The binder covers a broad, mostly helical surface of a DUF4890 domain-containing protein from Flavobacteriaceae, where arginines and lysines surround patches of hydrophobic side chains. All structures and binding outcomes here are predicted, and none has been measured.

Target: MKNSITYIMIMFLGAFTMFAQSEDVSDRREKHKEQRELRKEFNESLSEDQKAQLEYQRELHKEHRKAFKDTYTEEQLQIVKNEDLSRKGKRKALNPTLSDEQKSLKNKQKEEMKAAKSKFESSLNDEQLEKYKKVKKKGHRKGKKGRKGHNRKKSDKEEN

Starting binder, a 72-residue minibinder: DDDDEDDFAFMLLIIILLAEEQFGDDPEAALEFLSDGLDDIADWVDIDDDELEELAKSAIKEFLADFYDDDQ

Predicted complex (target, then binder):
């Protein structure tokens, strides 16, 4: 059974199709088009070797994930396969069961991925680096971080 | 935590760039590839489910913005 992200994407795709036909979303769609154009410009600036590095990193991650999953005990497999648990619930149940060897393997895998990332980033010339900052910074900032404290004080002072 | 967020952002960028490169004219295939990649990254980093859902929705909106405008 696949994960909750797949189900989220399938349901969201249907809703996005209906949502995309609304005039209310025209300005937000334009901002999304701008972000996509920035990514297209960055991608077009990359050499064949740099694109091969990105493909290699994707394949390396898949190999890491397979290698780590191959270490699972039967108990751990039952946790991962349990459709009644959310992704966070699976991780909370799985983490206490990890052996020292499994933790060491995960750590080694993280170091290998960081090395590959550093190699790619070091290969960028100045022009590519400027484009990279535009696409990475916006993707990184799409989370909850942009909501710090600008209008947050109105709720904190309420008393029953 | 900061290192994980930066690593997640980088891996997300990789998956989006590859999806656009390999499946630029096939949005269903691109979303399937993106979904598989997001699932893979989410297992690797410890981020909140609500944050992951918002990132996935944002990535889908950015990816699909031109495809459904351009169905002529």
């Amino acid at each position: 059974m696949k994960n909750s992200i797949t189900y989220i994407m399938i349901m969201f795709l249907g809703a996005f199709t209906m949502f995309a036909q609304s005039e209310d979303v025209s300005d937000r769609r334009e901002k999304h088009k701008e972000q996509r154009e920035l990514r297209k410009e960055f991608n077009e600036s990359l050499s064949e070797d740099q694109k091969a590095q990105l493909e290699y990193q994707r394949e390396l991650h898949k190999e890491h994930r397979k290698a780590f999953k191959d270490t699972y005990t039967e108990e751990q497999l039952q946790i991962v396969k349990n459709e009644d648990l959310s992704r966070k619930g699976k991780r909370k149940a799985l983490n206490p069961t990890l052996s020292d060897e499994q933790k060491s393997l995960k750590n080694k895998q993280k170091e290998e991925m960081k090395a590959a990332k550093s190699k790619f980033e070091s290969s960028l010339n100045d022009e590519q680096l400027e484009k990279y900052k535009k696409v990475k910074k916006k993707g990184h900032r799409k989370g909850k971080k942009g909501r710090k404290g600008h209008n947050r004080k109105k709720s904190d002072k309420e008393e029953n | 935590d900061d290192d994980d967020e930066d690593d997640f952002a980088f891996m997300l960028l990789i998956i989006i760039l590859l999806a656009e490169e390999q499946f630029g004219d096939d949005p269903e295939a691109a979303l399937e590839f993106l979904s598989d990649g997001l699932d893979d990254i989410a297992d690797w980093v410890d981020i909140d489910d609500d944050e992951l859902e918002e990132l996935a929705k944002s990535a889908i909106k950015e990816f699909l913005a031109d495809f459904y405008d351009d169905d002529q």

Each design is compared with its parent, the best design so far. Replacements are in the binder, and contact partners belong to the target unless marked otherwise.

## Design 1

What follows from Q to E at position 22 and Y to L at position 68? Q22 has no steady partner, while Y68, in helix 3, rests on L13 and F16.

Prediction: The effect is neutral, and the parent stays. Position 22 remains free and L68 meets F19, perhaps trading one hydrophobic contact for another.

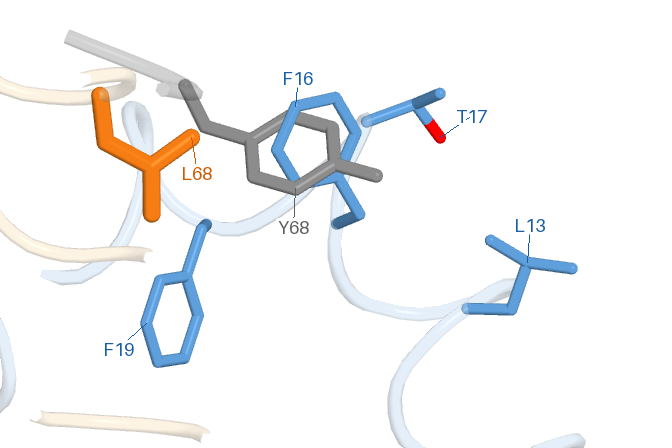
Y to L at position 68 near target L13, F16 and F19, with the old side chain gray, the new one orange and target residues blue. Here and below, any dashes link polar atoms that lie close in one sampled model; only those that persist from model to model count as bonds in the text.

## Design 2

How does the binder take I to L at position 14, E to Q at 20 and D to E at 69? I14 lies against L54 and Q57, E20 forms salt bridges with R36 and R39, and D69 pairs with R29.

Prediction: The effect is negative. L14 adds R58 and E69 switches to K33. Q20 hydrogen-bonds to R39 but cannot form salt bridges, a plausible cost.

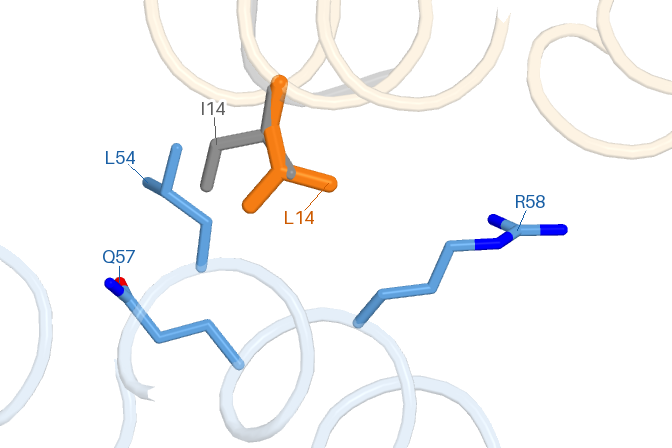
I to L at position 14, with target L54, Q57 and R58.

## Design 3

What about E to R at position 5 and E to D at 62? E5 grazes H140, while E62 touches H32 and Q35 and pairs with R39.

Prediction: Little changes. Position 5 still grazes H140, and the shorter D62 gives up R39 for a hydrogen bond to H32, possibly an even exchange.

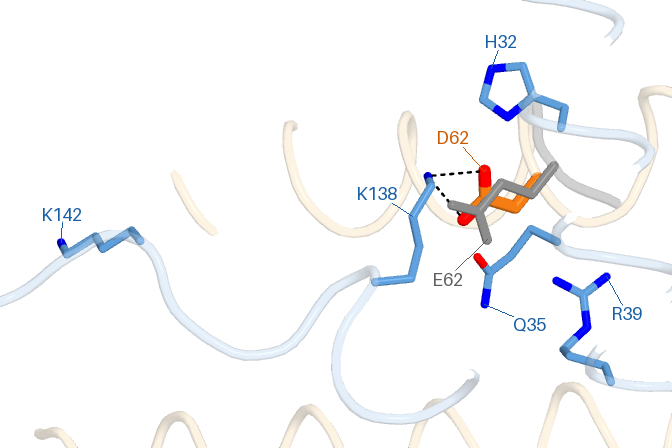
E to D at position 62, with target H32, Q35 and R39.

## Design 4

What comes of E to L at position 21, F to Q at 33 and E to G at 53? E21 brushes N43 and K51, F33 brushes R58, and E53 lies on I8.

Prediction: The net effect is neutral, though the binder shifts. L21 settles against N43 and K51, perhaps offsetting the contacts lost at the other two positions.

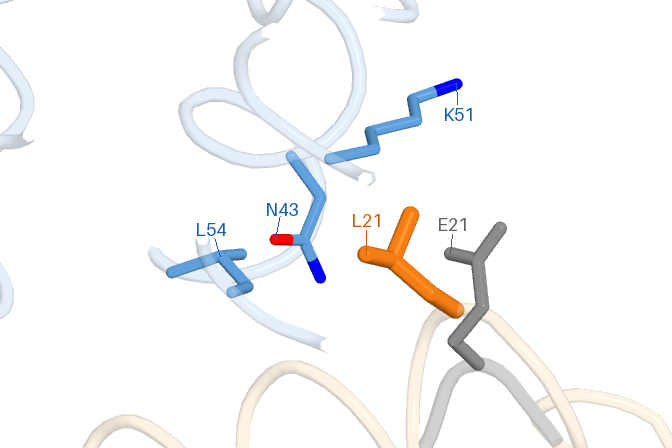
E to L at position 21, with target N43, K51 and L54.

## Design 5

How do E to G at position 5, M to Q at 11 and D to S at 49 fare? E5 grazes H140, M11 nestles against H61 and M113, and D49 pairs with R87.

Prediction: Their effect is negative. G5 and S49 have no steady partners, and polar Q11 only skims its neighbors. Lost hydrophobic packing or the lost salt bridge could be responsible.

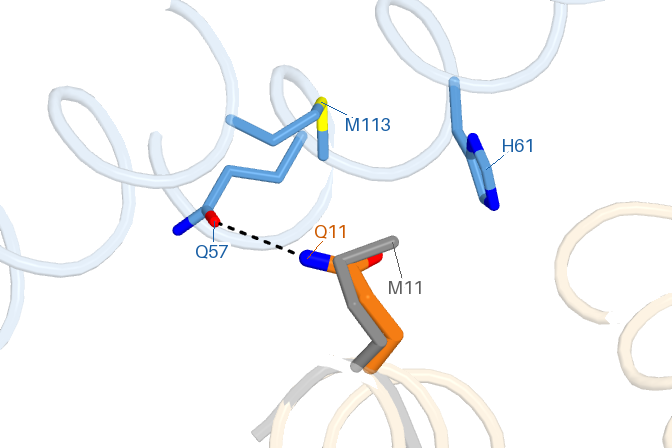
M to Q at position 11, with target Q57, H61 and M113.

## Design 6

What happens with I to W at position 16, L to Y at 64 and F to L at 67? The old residues lean on R39, F16 and R36, respectively.

Prediction: The effect is negligible. The larger W16 and Y64 additionally reach K137 and L13, respectively, while L67 loses contact. There seems to be room for aromatic rings, without a net gain.

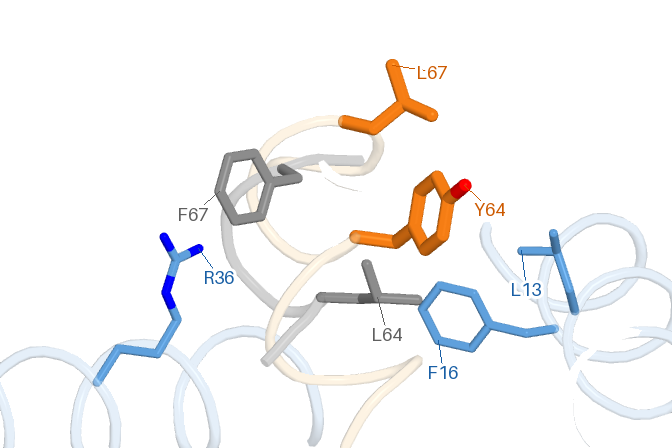
L to Y at position 64 and F to L at 67, with target L13, F16 and R36.

## Design 7

What do E to A at position 20 and L to H at 38 do? E20 pairs with R36 and R39, and L38, in helix 2, sits against I5.

Prediction: The effect is strongly negative. The binder cannot be placed reliably, so its new contacts are unknown. Removing the acid, making a hydrophobic position more polar, or both may explain this.

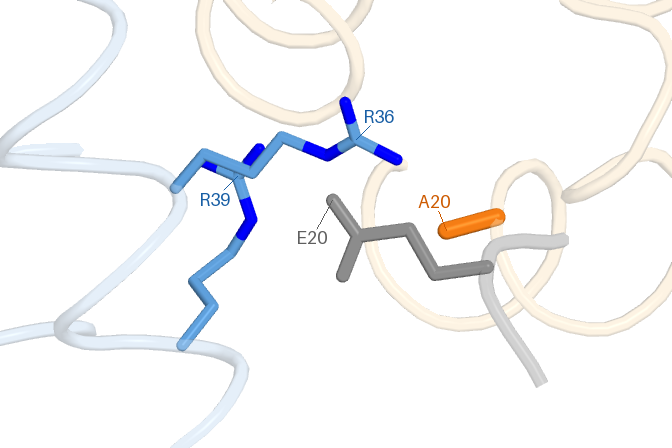
E to A at position 20, with the variant laid onto the parent's pose beside target R36 and R39.

## Design 8

Where do L to K at position 38, D to E at 39 and D to G at 69 lead? L38 touches I5, D39 hydrogen-bonds to N3, and D69 pairs with R29.

Prediction: A negative effect results, and the binder moves. K38 only grazes Y7, E39 makes a backbone hydrogen bond with R65, and G69 loses contact. Lysine probably suits the hydrophobic I5 poorly, though all three old contacts vanish together.

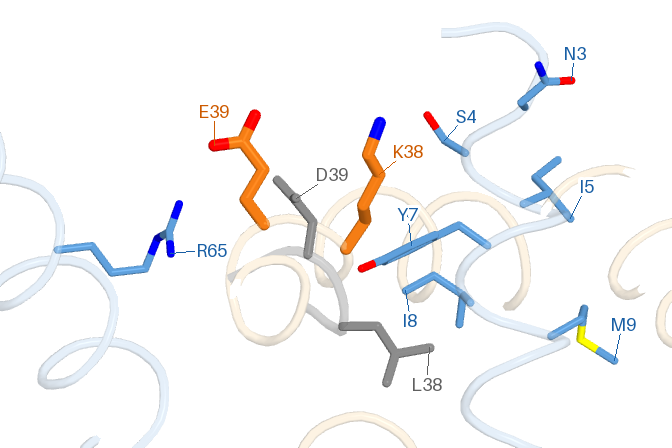
D to E at position 39 and L to K at 38, with target N3, I5, Y7 and R65.

## Design 9

What about D to T at position 2 and D to E at 40? D2 brushes K145, while D40 forms salt bridges with R58 and R65.

Prediction: The effect is neutral. T2 has no steady partner. E40 keeps the R58 bridge, still touches R65 and adds a backbone hydrogen bond with H61, so either acid seems to fit.

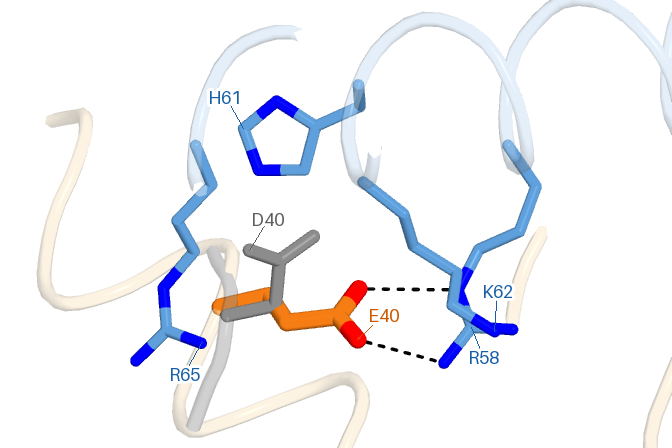
D to E at position 40, with target R58, H61 and R65.

## Design 10

How does the binder respond to L to E at position 13, E to V at 20 and I to Q at 47? L13 packs against Y132 and V135, E20 pairs with R36 and R39, and I47 skims R91.

Prediction: The effect is sharply negative, with a shifted pose. Neither E13 nor V20 holds a partner, and Q47 merely brushes R147. A charge facing a hydrophobic patch and a hydrocarbon facing arginines are both likely mismatches.

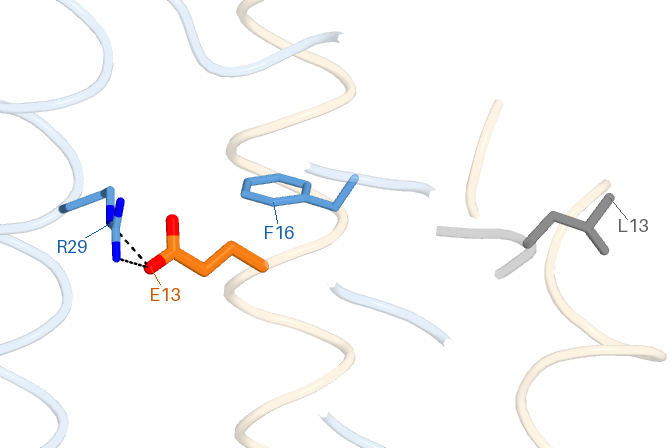
L to E at position 13, with the parent laid onto the new pose near target F16 and R29.

## Design 11

What follows from D to Q at position 46 and E to Y at 53? D46, in a loop, pairs with R91, and E53 touches I8.

Prediction: Here the effect is negative, and the binder repositions. Q46 hydrogen-bonds to R91 and Y53 lies against R87. Binder D48 takes over the R91 salt bridge, so the contacts offer no clear explanation.

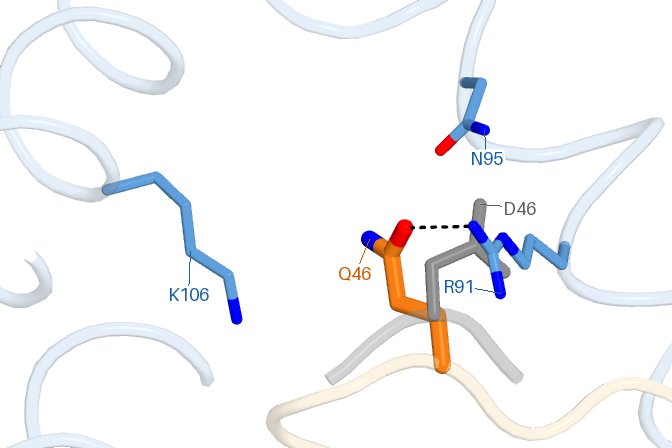
D to Q at position 46, with the parent laid onto the new pose near target R91, N95 and K106.

## Design 12

What comes of D to E at positions 40 and 66, with K to E at 61? D40 pairs with R58 and R65, D66 pairs with R36, and K61 rests on F12 and H32.

Prediction: Overall the effect is neutral. E40 keeps its bridge to R58, E66 keeps R36, and E61 finds R28. Binder E20 loses its R36 bridge, suggesting that this link is dispensable here.

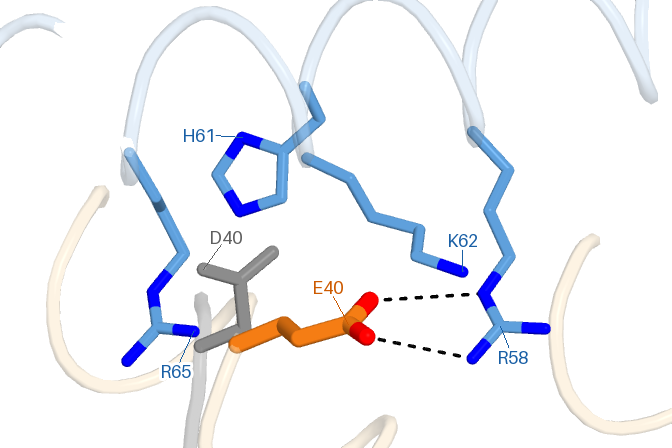
D to E at position 40, with target R58, H61, K62 and R65.

## Design 13

How do D to Q at position 3 and E to D at 51 fare? D3 pairs with K114, and E51 has no steady partner.

Prediction: They have no appreciable effect. Q3 brushes K114 and K117, and D51 brushes H140. The salt bridge near the binder's tip apparently contributes little.

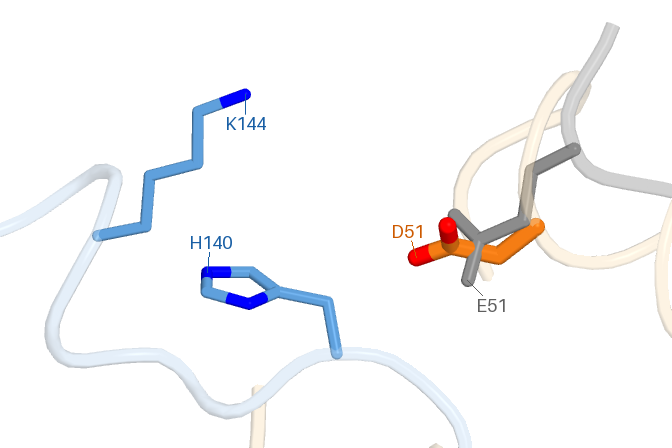
E to D at position 51, with target H140 and K144.

## Design 14

What happens with A to I at position 9, L to F at 18 and I to L at 47? A9 has no steady partner, L18 lies on E55 and R58, and I47 skims R91.

Prediction: The effect is again neutral. I9 grazes the loop around K138, F18 keeps both partners, and L47 makes a backbone hydrogen bond with R87. Hydrophobic swaps seem tolerated at these positions.

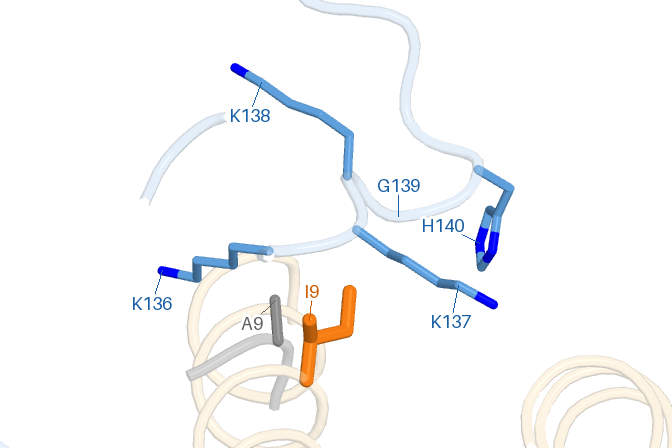
A to I at position 9, with target K136, K138 and G139.

## Design 15

What do E to I at position 51, E to R at 54 and E to D at 62 do? All lie in helix 3, where E51 and E54 lack steady partners and E62 touches H32 and Q35 and pairs with R39.

Prediction: The effect is positive, and this design becomes the parent. I51 packs against G139, and R54 hydrogen-bonds to its backbone despite the like charge of nearby R141. D62 hydrogen-bonds to H32 and pairs with R39 and K137, while binder L55 meets K137 and K138. Engaging this target loop probably helps, since D62 brought no gain in design 3.

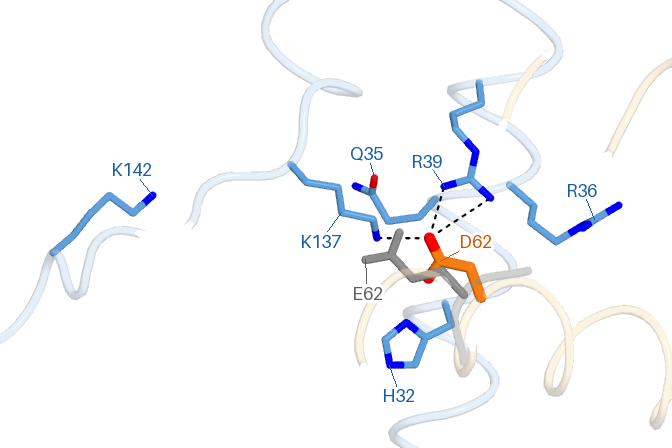
E to D at position 62, with target H32, R39 and K137.

## Design 16

How does this parent take D to E at positions 40 and 62, with D to P at 66? D40 pairs with R58 and R65, D62 with R39 and K137, and D66 with R36.

Prediction: The effect is neutral, so the parent stays. E40 keeps the R58 bridge, E62 keeps both of its bridges, and P66 touches R36 without charge pairing. Acid length at 62 seems secondary, which points to positions 51 and 54 for the earlier gain.

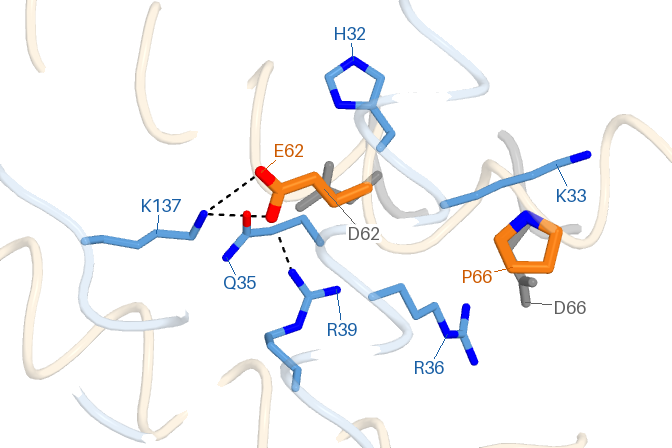
D to E at position 62 and D to P at 66, with target H32, R36, R39 and K137.

## Design 17

What about D to E at position 2 and D to M at 7? In this parent, D2 has no steady partner, while D7, in helix 1, pairs with K114 and K117.

Prediction: A positive effect makes this the new parent. E2 stays free, while M7 lies against M113, K114 and K117. Binder M11 also packs against M113, and binder E21 engages N43 and K51. Methionine is the likelier cause, as it can cover M113 and the lysines' hydrocarbon stems, though it is not tested alone.

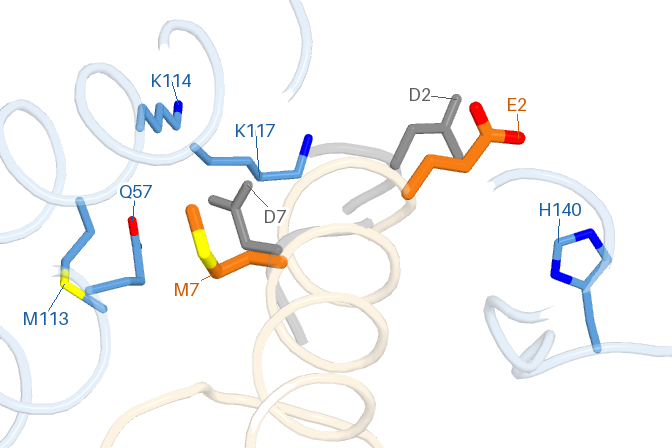
D to M at position 7 and D to E at 2, with target M113, K114, K117 and H140.

## What the target wants

Design 17 is the best overall, carrying its own replacements and those of design 15. It is predicted to be far better than the start, with a confidently modelled interface.

Final binder: DEDDEDMFAFMLLIIILLAEEQFGDDPEAALEFLSDGLDDIADWVDIDDDILERLAKSAIKDFLADFYDDDQ

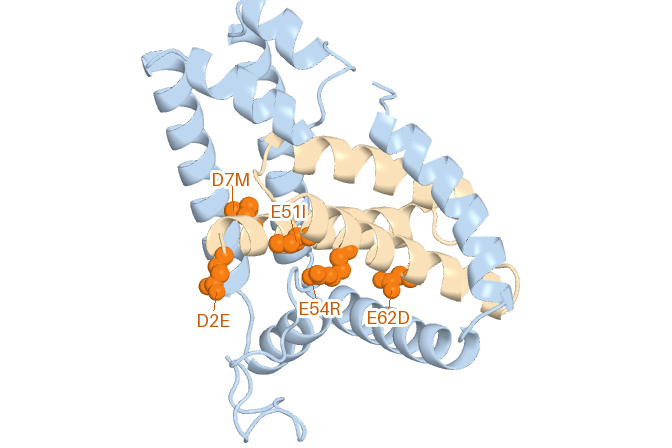
The final complex, with the target pale blue, the binder pale orange and side chains that differ from the start as orange spheres.

The predictions favor a hydrophobic face on binder helix 1: M7 and M11 against target M113, F10 and I14 against L54 and Q57, and L13 against Y132 and V135. In helix 2, binder W44 spans target H61 to M113. In helix 3, the favored combination has binder I51 packing against the target's G139 loop and R54 donating a hydrogen bond to its backbone.

Acids suit binder positions 20 and 62, facing target R39, and position 40, near R58 and R65. Either D or E serves at 40 and 62. Not every salt bridge needs keeping, as position 7 suggests.

The predictions argue against removing the acid at binder position 20 or placing polar or charged residues at 11, 13 and 38. Every design with such a replacement fares worse, although each also carries other changes.